Design review of an antibody Fv against PqqD

The target is coenzyme PQQ synthesis protein D (PqqD) from Bacillaceae.

Target sequence: MSLKCECAKNINIVEIDNEWIIMDTENFTVTKVNAIGAYILEEVRGQRELEDIICNIADNYDVDLNTARSDVLIFLEELKGIGLIKNGRA

Starting Fv, with heavy chain (HC) and light chain (LC) each numbered sequentially: VH: EVQLQQSGAELVRAGSSVKMSCKASGYTFTSGRMNWVKQRPGQGLEWIGYIYPGNGDTKYNEKFKGKTTLTVDKSSSTAYMQLRSLTSEDSAVYFCARREYSFWAPPTEYWGQGTTLTVSS VL: DISMTQGTSSLSARLGDRVTISCRASQDTDRFLNWYQQKPDGTVSLLIYYKSQLASGVPSRFSGSGSGTDYSLTISTLEQEDIATYFCQQTESRTRTFGGGTKLEIK

The two are predicted to dock like this:
């Protein structure tokens, strides 16, 4: 079963001083993420397949696919918990 | 403390094979990929490929397919690279390297000290 | 495969100078551009990953910039320990490729 995710509407991702700030203008929140987090969010916003995102992280960070998958899924659940990501339509 | 200790310098005849080692310590050997990199004298770096010690999966730069074989021994936490049909083009320093992955922290990389291979005619 | 070109093979500068090393990719690296330092004794270390992020323990005088196909490594104030050869590397494609290197000398 593929897991689909969508970015919440009204978010902006801004790079400031090599950090990424996610501004949620609907809920009036600001969230800081690192390079991997910004990559994941930008790719989800661009509607890239989740498995492709996971594979790219594994390849670029030299980590096994299962570890990359676990970390990405945990990160996405955290973003869902604060309203930046929601489940997509099947 | 993470360390990658590579085997000593090799002097071998053209046409033969050589197998060099990279012994890992200070981390879980099966937690990440081990990369191998070639550097000819006075030249840049070339990525050869990697092996994932957890299951033995490999990925090779196409330039090195047929030339190289990457293996691991999990019980000794050692990665191996075998080069076959040696020519003078294979004379180089060979490095093993791995990236320390953490989702929330900046990475670092650990590189072995290099193994110098000299191929004589 | 994405090829990487460093147009300058060697570069001399004085202590305290601002130094910029350039790197061009044959295709967009999609932010997966790294910089490595190789000291004269052969020691290799990661300096920059994801085009601009400092690896662990790297001094703040190093910075990376660029996008698409054109990238730069800058040393804001050159120090003696920065004598080294600097390589860019892309990991966007499944075959990793390095640039040819830029040897930095002080004098």
């Amino acid at each position: 079963m593929s897991l689909k995710c969508e970015c919440a509407k009204n978010i902006n991702i801004v790079e400031i001083d090599n950090e990424w700030i996610i501004m949620d203008t609907e809920n009036f929140t600001v969230t800081k993420v690192n390079a991997i987090g910004a990559y994941i969010l930008e790719e989800v916003r661009g509607q890239r397949e989740l498995e492709d995102i996971i594979c790219n992280i594994a390849d670029n960070y030299d980590v096994d696919l299962n570890t990359a998958r676990s970390d990405v899924l945990i990160f996405l659940e955290e973003l869902k918990g604060i309203g930046l990501i929601k489940n997509g339509r099947a | 403390e993470v360390q990658l200790q590579q085997s000593g310098a090799e002097l071998v005849r053209a046409g033969s094979s050589v197998k060099m080692s990279c012994k890992a310590s200070g981390y879980t050997f099966t937690s990440g990929r081990m990369n191998w990199v070639k550097q000819r004298p006075g030249q840049g770096l070339e990525w050869i490929g990697y092996i994932y010690p957890g299951n033995g999966d490999t990925k090779y730069n196409e330039k090195f397919k047929g030339k190289t074989t990457l293996t691991v021994d999990k019980s000794s936490s050692t990665a191996y690279m075998q080069l076959r049909s040696l020519t003078s083009e294979d004379s180089a320093v060979y490095f093993c390297a791995r990236r320390e992955y953490s989702f929330w922290a900046p990475p670092t990389e650990y590189w072995g000290q290099g193994t110098t291979l000299t191929v004589s005619s | 495969d994405i090829s990487m070109t460093q147009g300058t093979s060697s570069l001399s500068a004085r202590l305290g100078d601002r130094v910029t090393i350039s790197c061009r990719a044959s295709q967009d690296t999609d932010r997966f551009l790294n910089w490595y330092q190789q000291k004269p004794d052969g020691t290799v270390s990661l300096l920059i990953y994801y085009k601009s992020q400092l690896a662990s323990g790297v001094p703040s005088r190093f910075s990376g910039s660029g996008s698409g196909t054109d990238y730069s490594l800058t040393i804001s104030t050159l120090e003696q320990e920065d004598i080294a050869t600097y390589f860019c590397q892309q990991t966007e494609s499944r075959t990793r490729t390095f640039g040819g290197g830029t040897k930095l000398e002080i004098k």

Every structure and binding effect described here is computed, and none is measured.

Variant 1. The predicted affinity of the HC G32N, LC F32Y and LC Y50A variant comes out behind that of the parent sequence, the best design so far. In CDR-L2, LC Tyr50 lies against the target's Trp20, Ala35 and Tyr39 (residues without HC or LC are always the target's), while alanine makes no lasting contact. LC Tyr32 keeps Asn60 but loses Tyr39, and HC Asn32 only brushes Asp62 and Val63. Lost aromatic packing is a likely cost.

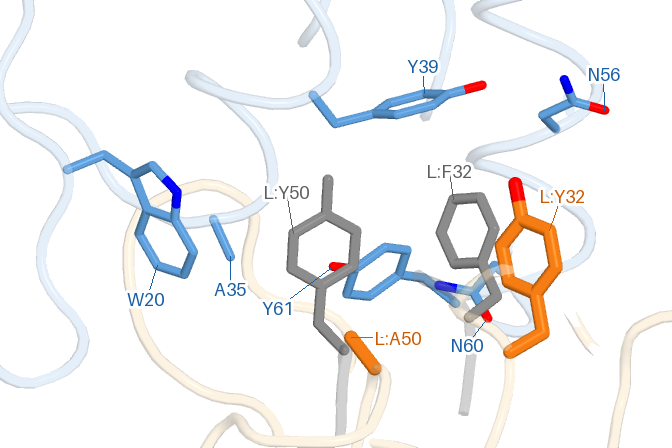
LC F32Y and Y50A near Trp20, Ala35, Tyr39 and Asn60, with old side chains in gray, new ones in orange and target residues in blue. In every panel, a dashed line is a polar contact in that particular model; some don't hold up in repeat predictions, and the text doesn't count them.

Variant 2. The mutations are LC F32N and K51G, and the predicted verdict is a loss. In CDR-L1, LC Phe32 rests on Tyr39 and Asn60, whereas the smaller, polar asparagine only grazes Asn60. Glycine gives up the faint contact of LC Lys51 with Glu15. The binder also shifts, losing the salt bridge from HC Arg33 to Asp59, so the cost may extend beyond the mutated sites.

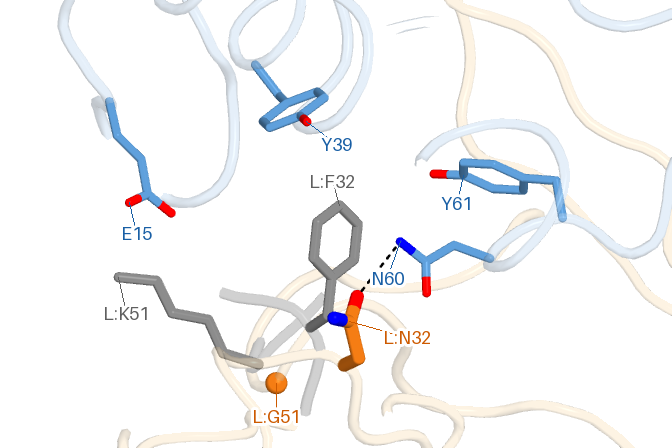
LC F32N and K51G with target Glu15, Tyr39, Asn60 and Tyr61.

Variant 3. The binder is altered by HC Y52W, LC R31A and LC T91E, and its modelled grip loosens greatly. HC Tyr52 loses its packing on Asp64, LC Arg31 its Glu43 salt bridge and Tyr39 contact, and LC Thr91 its hydrogen bond to Asn60. No replacement finds a stable partner, and the pose moves. Glutamate may be unwelcome near the acidic stretch around Asn60, but the three effects cannot be separated.

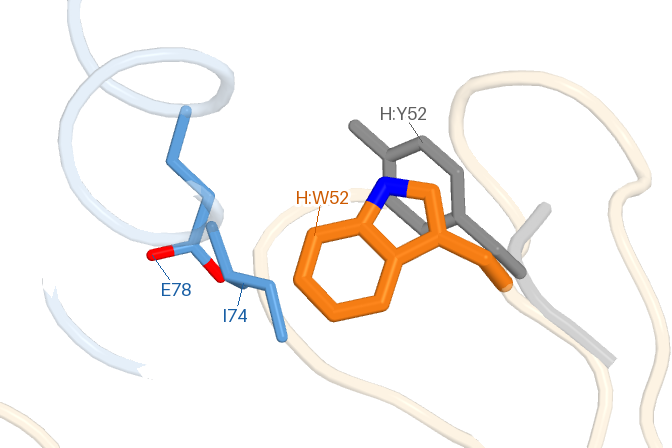
HC Y52W with target Ile74 and Glu78, the old binder laid onto the new pose.

Variant 4. With HC G32L, HC F103Y and LC F32N in place, the binder is predicted to fall far short of the parent sequence. No reliable pose emerges. In the parent, HC Phe103 of CDR-H3 sits among Ile36, Ile40, Asp71 and Phe75, a largely hydrophobic site where an added hydroxyl could be hard to accommodate. LC F32N, also present in variant 2, and the added bulk at HC position 32 may contribute.

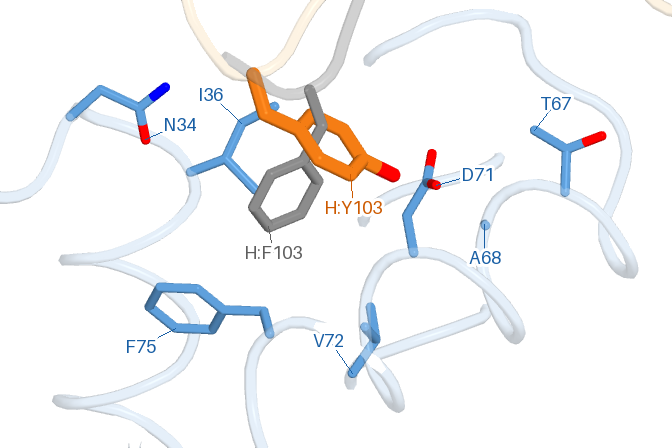
HC F103Y laid onto the earlier design's pose, near target Ile36, Asp71, Val72 and Phe75.

Variant 5. In computed affinity, the HC S31G and S102D variant comes out about even with the parent sequence, which is retained. HC Ser31 only skims Val63 and Asp64, and glycine still skims Asp64. HC Ser102 has a marginal contact with Ile36 that aspartate lacks. Neither serine seems to contribute much here.

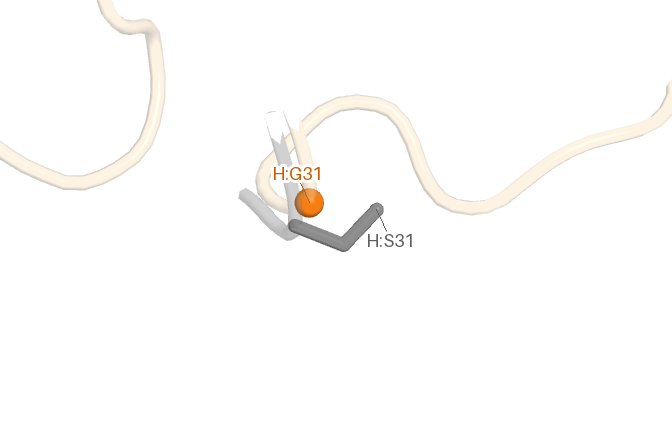
HC S31G, with no target residue close enough to be drawn.

Variant 6. For HC N35L, LC Y50V and LC K51H, the prediction is a loss. Leucine replaces the hydrogen bond from HC Asn35 to Asp62 with simple packing, a poor match for a carboxylate, and HC Arg33 loses its backbone bond to the same residue. LC Val50 reaches Tyr61 but leaves Trp20, Ala35 and Tyr39, and LC His51 no longer touches Glu15. As in variant 1, removing the ring at LC position 50 may be part of the cost.

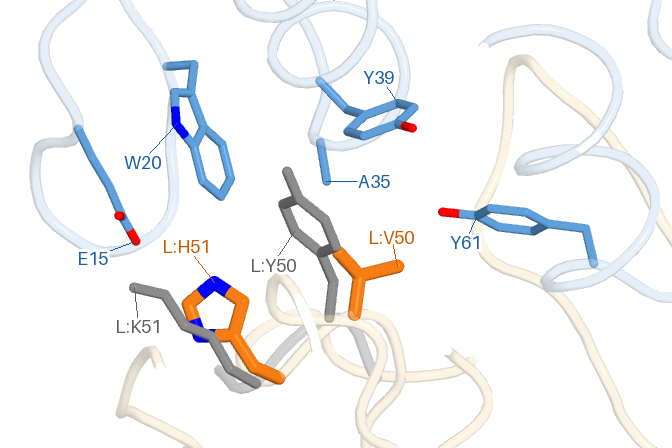
LC Y50V and K51H with target Glu15, Trp20, Ala35, Tyr39 and Tyr61.

Variant 7. Mutating the binder with HC G32F and F103Y sharply weakens its predicted hold. As in variant 4, the complex cannot be placed with confidence, this time with the LC untouched. The shared F103Y suggests that the site around Ile36 and Phe75 disfavors a hydroxyl. However, both variants also replace HC Gly32, beside Asp62, with a large hydrophobic residue.

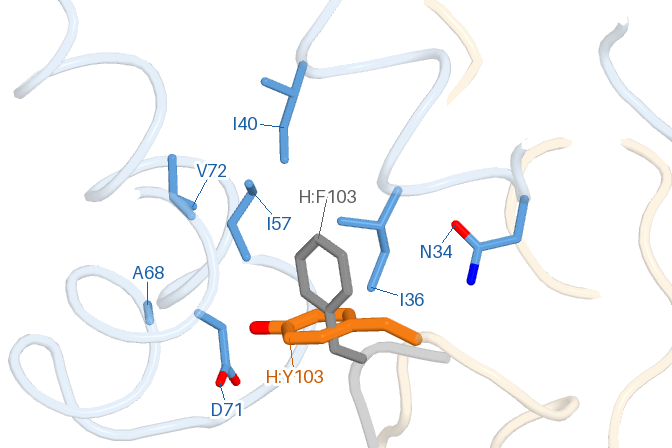
HC F103Y laid onto the earlier design's pose, near target Ile36, Ile40, Asp71 and Val72.

Variant 8. Carrying HC Y101E, HC F103L and LC S52N, the binder is expected to underperform the parent sequence by a wide margin. There is no dependable pose. The parent's HC Tyr101 lies across Tyr61, Val63, Thr67 and Asp71 and hydrogen bonds to Asp71, which glutamate would probably repel. Leucine removes the aromatic ring at HC position 103, while LC Ser52 has only faint contacts with Glu15 and Asn18 to lose.

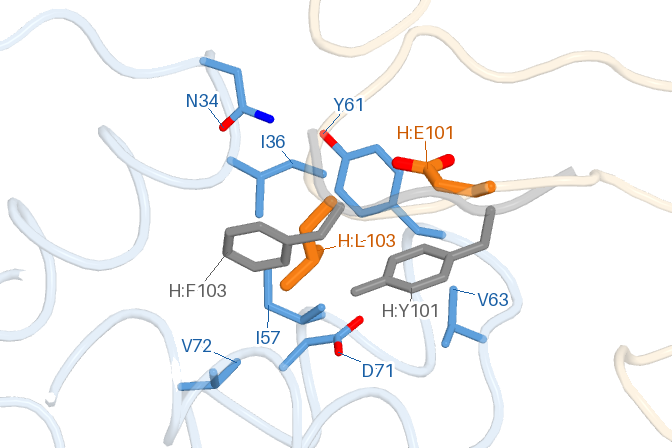
HC Y101E and F103L with target Ile36, Tyr61, Val63 and Asp71.

Variant 9. The predicted affinity of the HC S102D, W104Y and A105T variant comes out ahead, and it becomes the parent sequence. The contacts do not explain the gain. HC Trp104 rests on Asn34 and Phe75, whereas tyrosine only brushes Asn34 and Glu78, and neither HC Asp102 nor HC Thr105 holds a contact. S102D was part of the neutral variant 5, which hints at the other two mutations without singling out either.

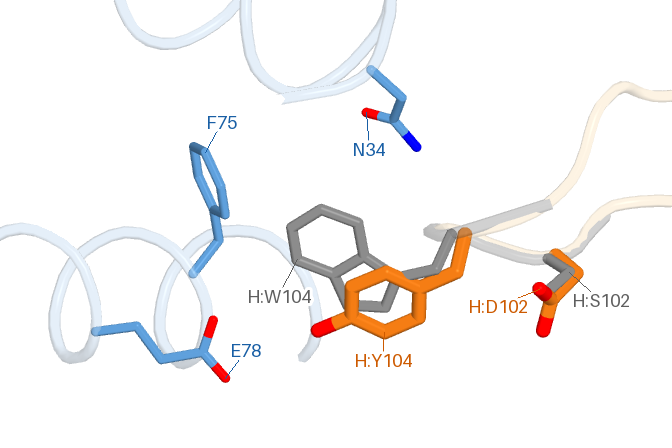
HC W104Y and S102D with target Asn34, Phe75 and Glu78.

Variant 10. HC G32Q and R99L together give a predicted gain, and both are carried forward. HC Leu99 gives up the arginine's hydrogen bond to the Asn60 backbone but stays against Tyr61, a suitable partner for a nonpolar side chain. HC Gln32 only grazes Asp62 and Val63. CDR-H3 appears to settle differently, with the HC Asp102 backbone bonding to Asn34 and HC Phe103 reaching Val72, which may account for the gain. Size alone is evidently no barrier at HC position 32.

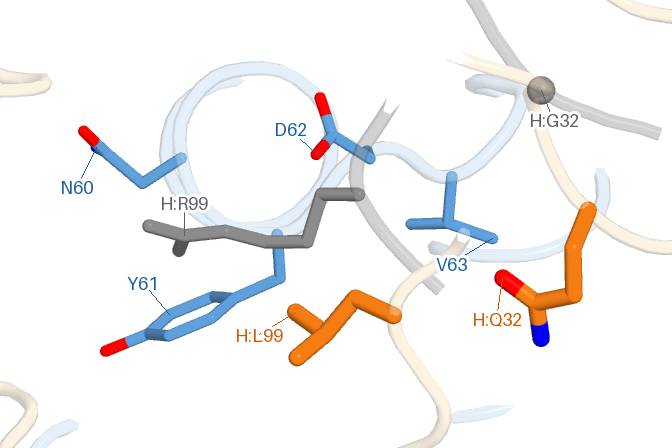
HC R99L and G32Q with target Asn60, Tyr61, Asp62 and Val63.

Variant 11. The binder takes HC Y104F, LC T29I and LC F32W, and its computed grip loosens. In the current parent, HC Tyr104 lies on Val33 and Phe75 and hydrogen bonds to Glu78. Phenylalanine cannot make that bond and only brushes Asn34, suggesting that the hydroxyl helps seat the ring. LC Trp32 keeps Asn60 and trades Tyr61 for Tyr39, while LC position 29 stays out of contact.

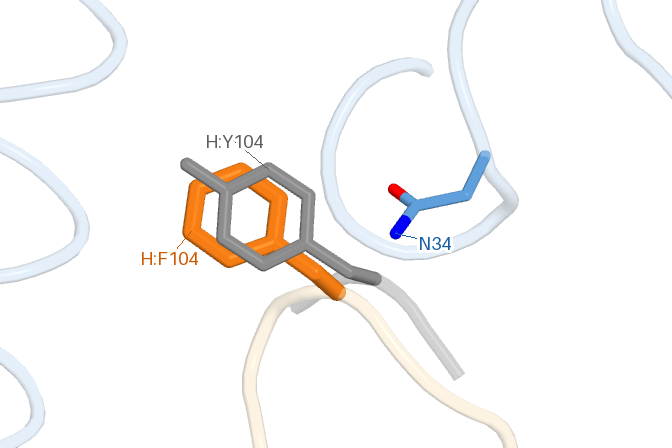
HC Y104F with target Asn34, the old binder laid onto the new pose.

Variant 12. With HC S31T, HC T105E and LC R96I in place, the binder is predicted to trail the parent sequence. In CDR-L3, LC Arg96 forms a salt bridge with Asp62 and a hydrogen bond to the Asp59 backbone, and isoleucine can supply neither. This is the likeliest cause, since HC Glu105 keeps the backbone bond to Asn34 and HC position 31 stays marginal.

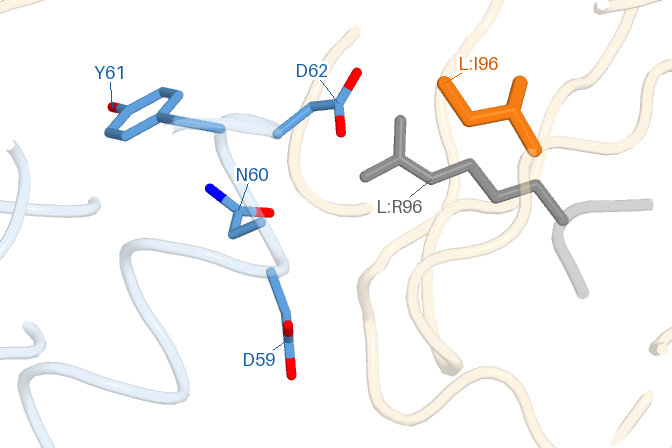
LC R96I with target Asp59, Asn60, Tyr61 and Asp62.

Variant 13. Set against the parent sequence, the LC F32R and Q53H variant comes out behind in modelled affinity. LC His53 still packs against Trp20 and Ala35 but lacks the glutamine's hydrogen bonds to Glu15 and Trp20. LC Arg32 gains hydrogen bonds to Asn56 and Asn60 while leaving Tyr61, and LC Arg96 loses its bond to Asp59. The new polar contacts apparently do not repay those lost.

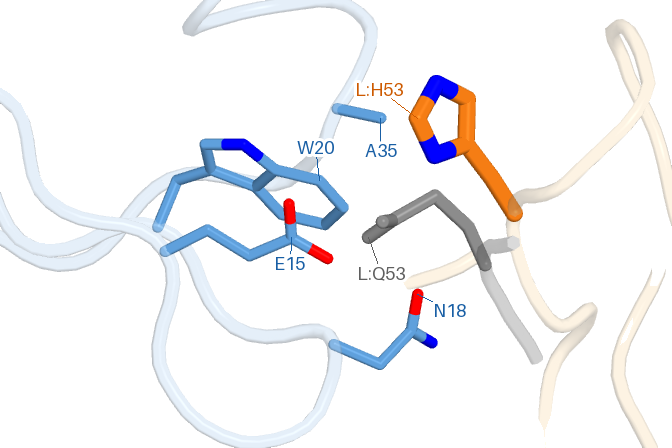
LC Q53H with target Glu15, Asn18, Trp20 and Ala35.

Variant 14. The mutations are HC S31G, R33K and Y52I, and the predicted verdict is a gain, making this the parent sequence. HC Gly31 forms a backbone-to-backbone hydrogen bond with Asp64, where serine only skimmed Val63 and Thr67. HC Lys33 keeps the arginine's contacts except a bond to the Val63 backbone, and HC Ile52 packs on Asp64 as tyrosine did. Smaller residues may let the loops approach more closely. S31G made no such bond in variant 5, so its effect probably depends on context.

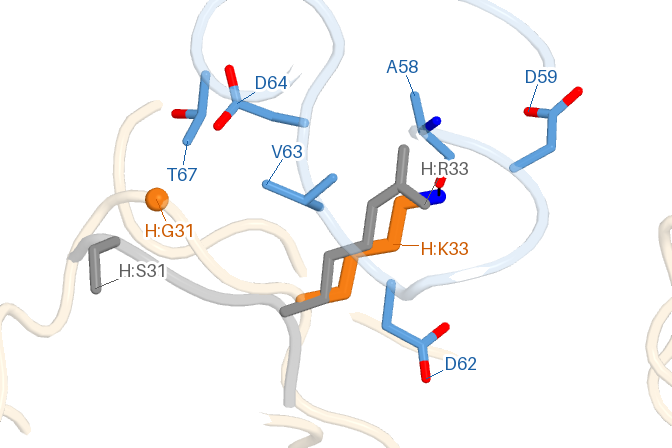
HC R33K and S31G with target Ala58, Asp62, Val63 and Asp64.

Variant 15. The binder is altered by HC T30D and K33R, and its predicted grip stays about as it was, so the parent sequence stands. Arginine repeats the lysine's contacts with Ala58, Asp62 and Val63 and adds a salt bridge to Asp62, while HC position 30 remains out of contact. Either basic residue seems to serve, which suggests that R33K did not drive the previous gain.

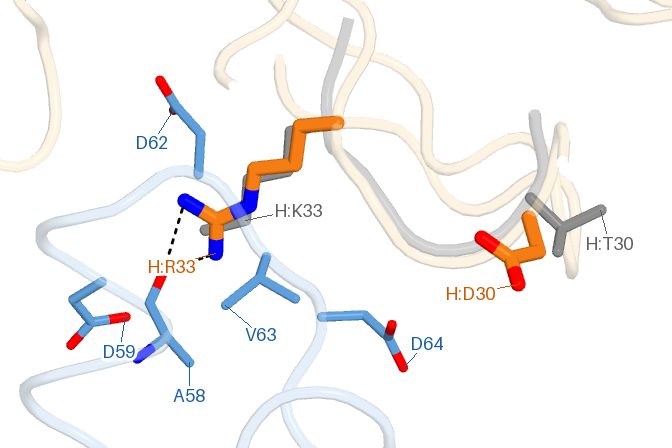
HC K33R and T30D with target Ala58, Asp59, Asp62 and Val63.

Variant 16. With LC Y49F and L54V, the binder is computed to do far worse than the parent sequence. The framework residue LC Tyr49 rests on Ala35 and Ile36, whereas phenylalanine contacts Ile36 and Tyr61. LC Val54 preserves the leucine's backbone bond and packing with Asn18. Farther away, HC Gly31 and HC Lys33 lose their backbone bonds to Asp64 and Asp62, and HC Leu99 leaves Tyr61. These conservative mutations may disturb how both chains sit on the target.

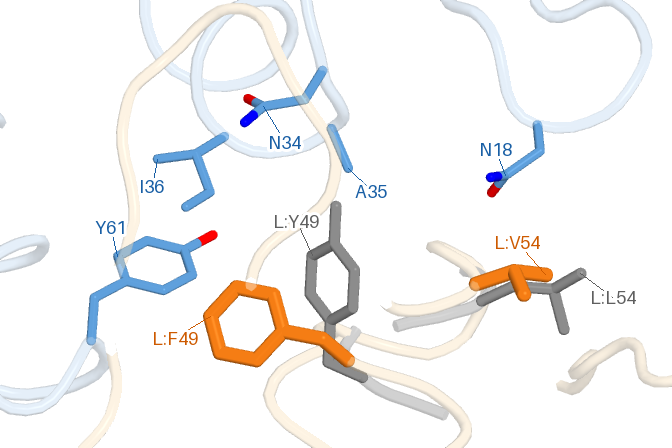
LC Y49F and L54V with target Asn18, Ala35, Ile36 and Tyr61.

Variant 17. The predicted affinity of the HC F29S, HC G56D and LC E92Q variant comes out far behind. Direct contacts do not explain this, as neither HC position engages the target and LC position 92 only grazes Asn60 either way. The phenylalanine typically supports CDR-H1 from within, and the glycine may permit a CDR-H2 turn, so altered loop shape is plausible. Elsewhere, HC Lys33 loses Val63 and the CDR-H3 contacts rearrange.

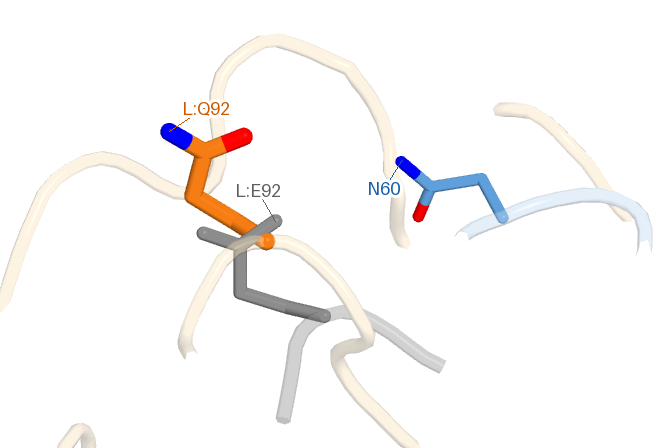
LC E92Q with target Asn60.

Variant 18. For HC Y101H and Y104L, the prediction is a large loss. No trustworthy pose is found. In the parent, HC Tyr101 covers Ile36, Tyr61 and Val63 and bonds to Asp71, while HC Tyr104 covers Val33 and Phe75 and bonds to Glu78. Histidine is shorter and leucine has no ring or hydroxyl, so both of these anchors are probably weakened.

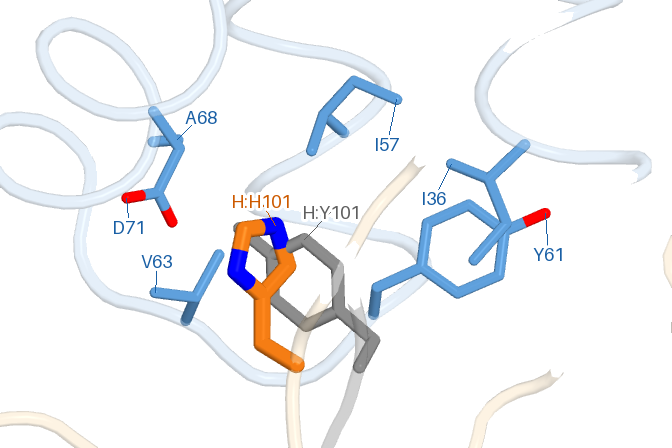
HC Y101H laid onto the earlier design's pose, near target Ile36, Tyr61, Val63 and Asp71.

The best design overall is variant 14, which has a confidently modelled interface and is predicted to bind far better than the start. It carries HC S31G, G32Q, R33K, Y52I, R99L, S102D, W104Y and A105T, with the LC unchanged.

Final sequence: VH: EVQLQQSGAELVRAGSSVKMSCKASGYTFTGQKMNWVKQRPGQGLEWIGYIIPGNGDTKYNEKFKGKTTLTVDKSSSTAYMQLRSLTSEDSAVYFCARLEYDFYTPPTEYWGQGTTLTVSS VL: DISMTQGTSSLSARLGDRVTISCRASQDTDRFLNWYQQKPDGTVSLLIYYKSQLASGVPSRFSGSGSGTDYSLTISTLEQEDIATYFCQQTESRTRTFGGGTKLEIK

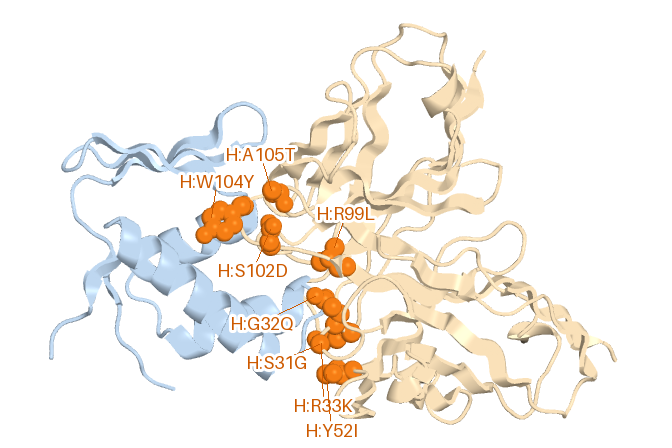
The whole final complex, with the target in pale blue, the binder in pale orange and side chains that differ from the start as orange spheres.

The predictions favor an aromatic CDR-H3 against the target's helices, although every mutation was tested in combination and individual roles remain inferred. HC Phe103 fills the site formed by Ile36, Gly37, Ile40, Asp71, Val72 and Phe75. HC Tyr101 and HC Tyr104 each pair ring packing with a hydrogen bond to an acid, Asp71 and Glu78 respectively. HC Leu99 covers Tyr61, and the loop's backbone bonds to Asn34.

Along the acidic stretch from Asp59 to Asp64, the models favor positive charge and hydrogen bond donors: lysine or arginine at HC position 33, HC Asn35, LC Arg96 and the backbone of HC Gly31, with HC Ile52 packing alongside. In the LC, they favor Phe32 against the target's Asn60 and Tyr61, LC Tyr49 and LC Tyr50 around Ala35, and LC Gln53 bonding to Glu15 and Trp20.

The predictions argue against replacing the three CDR-H3 aromatics of the final design, even with close relatives, and against putting hydrophobic residues in place of the polar partners of Asp62. They also advise caution with loop-supporting residues and with the LC, since every variant carrying an LC mutation is predicted to bind less well than its parent sequence.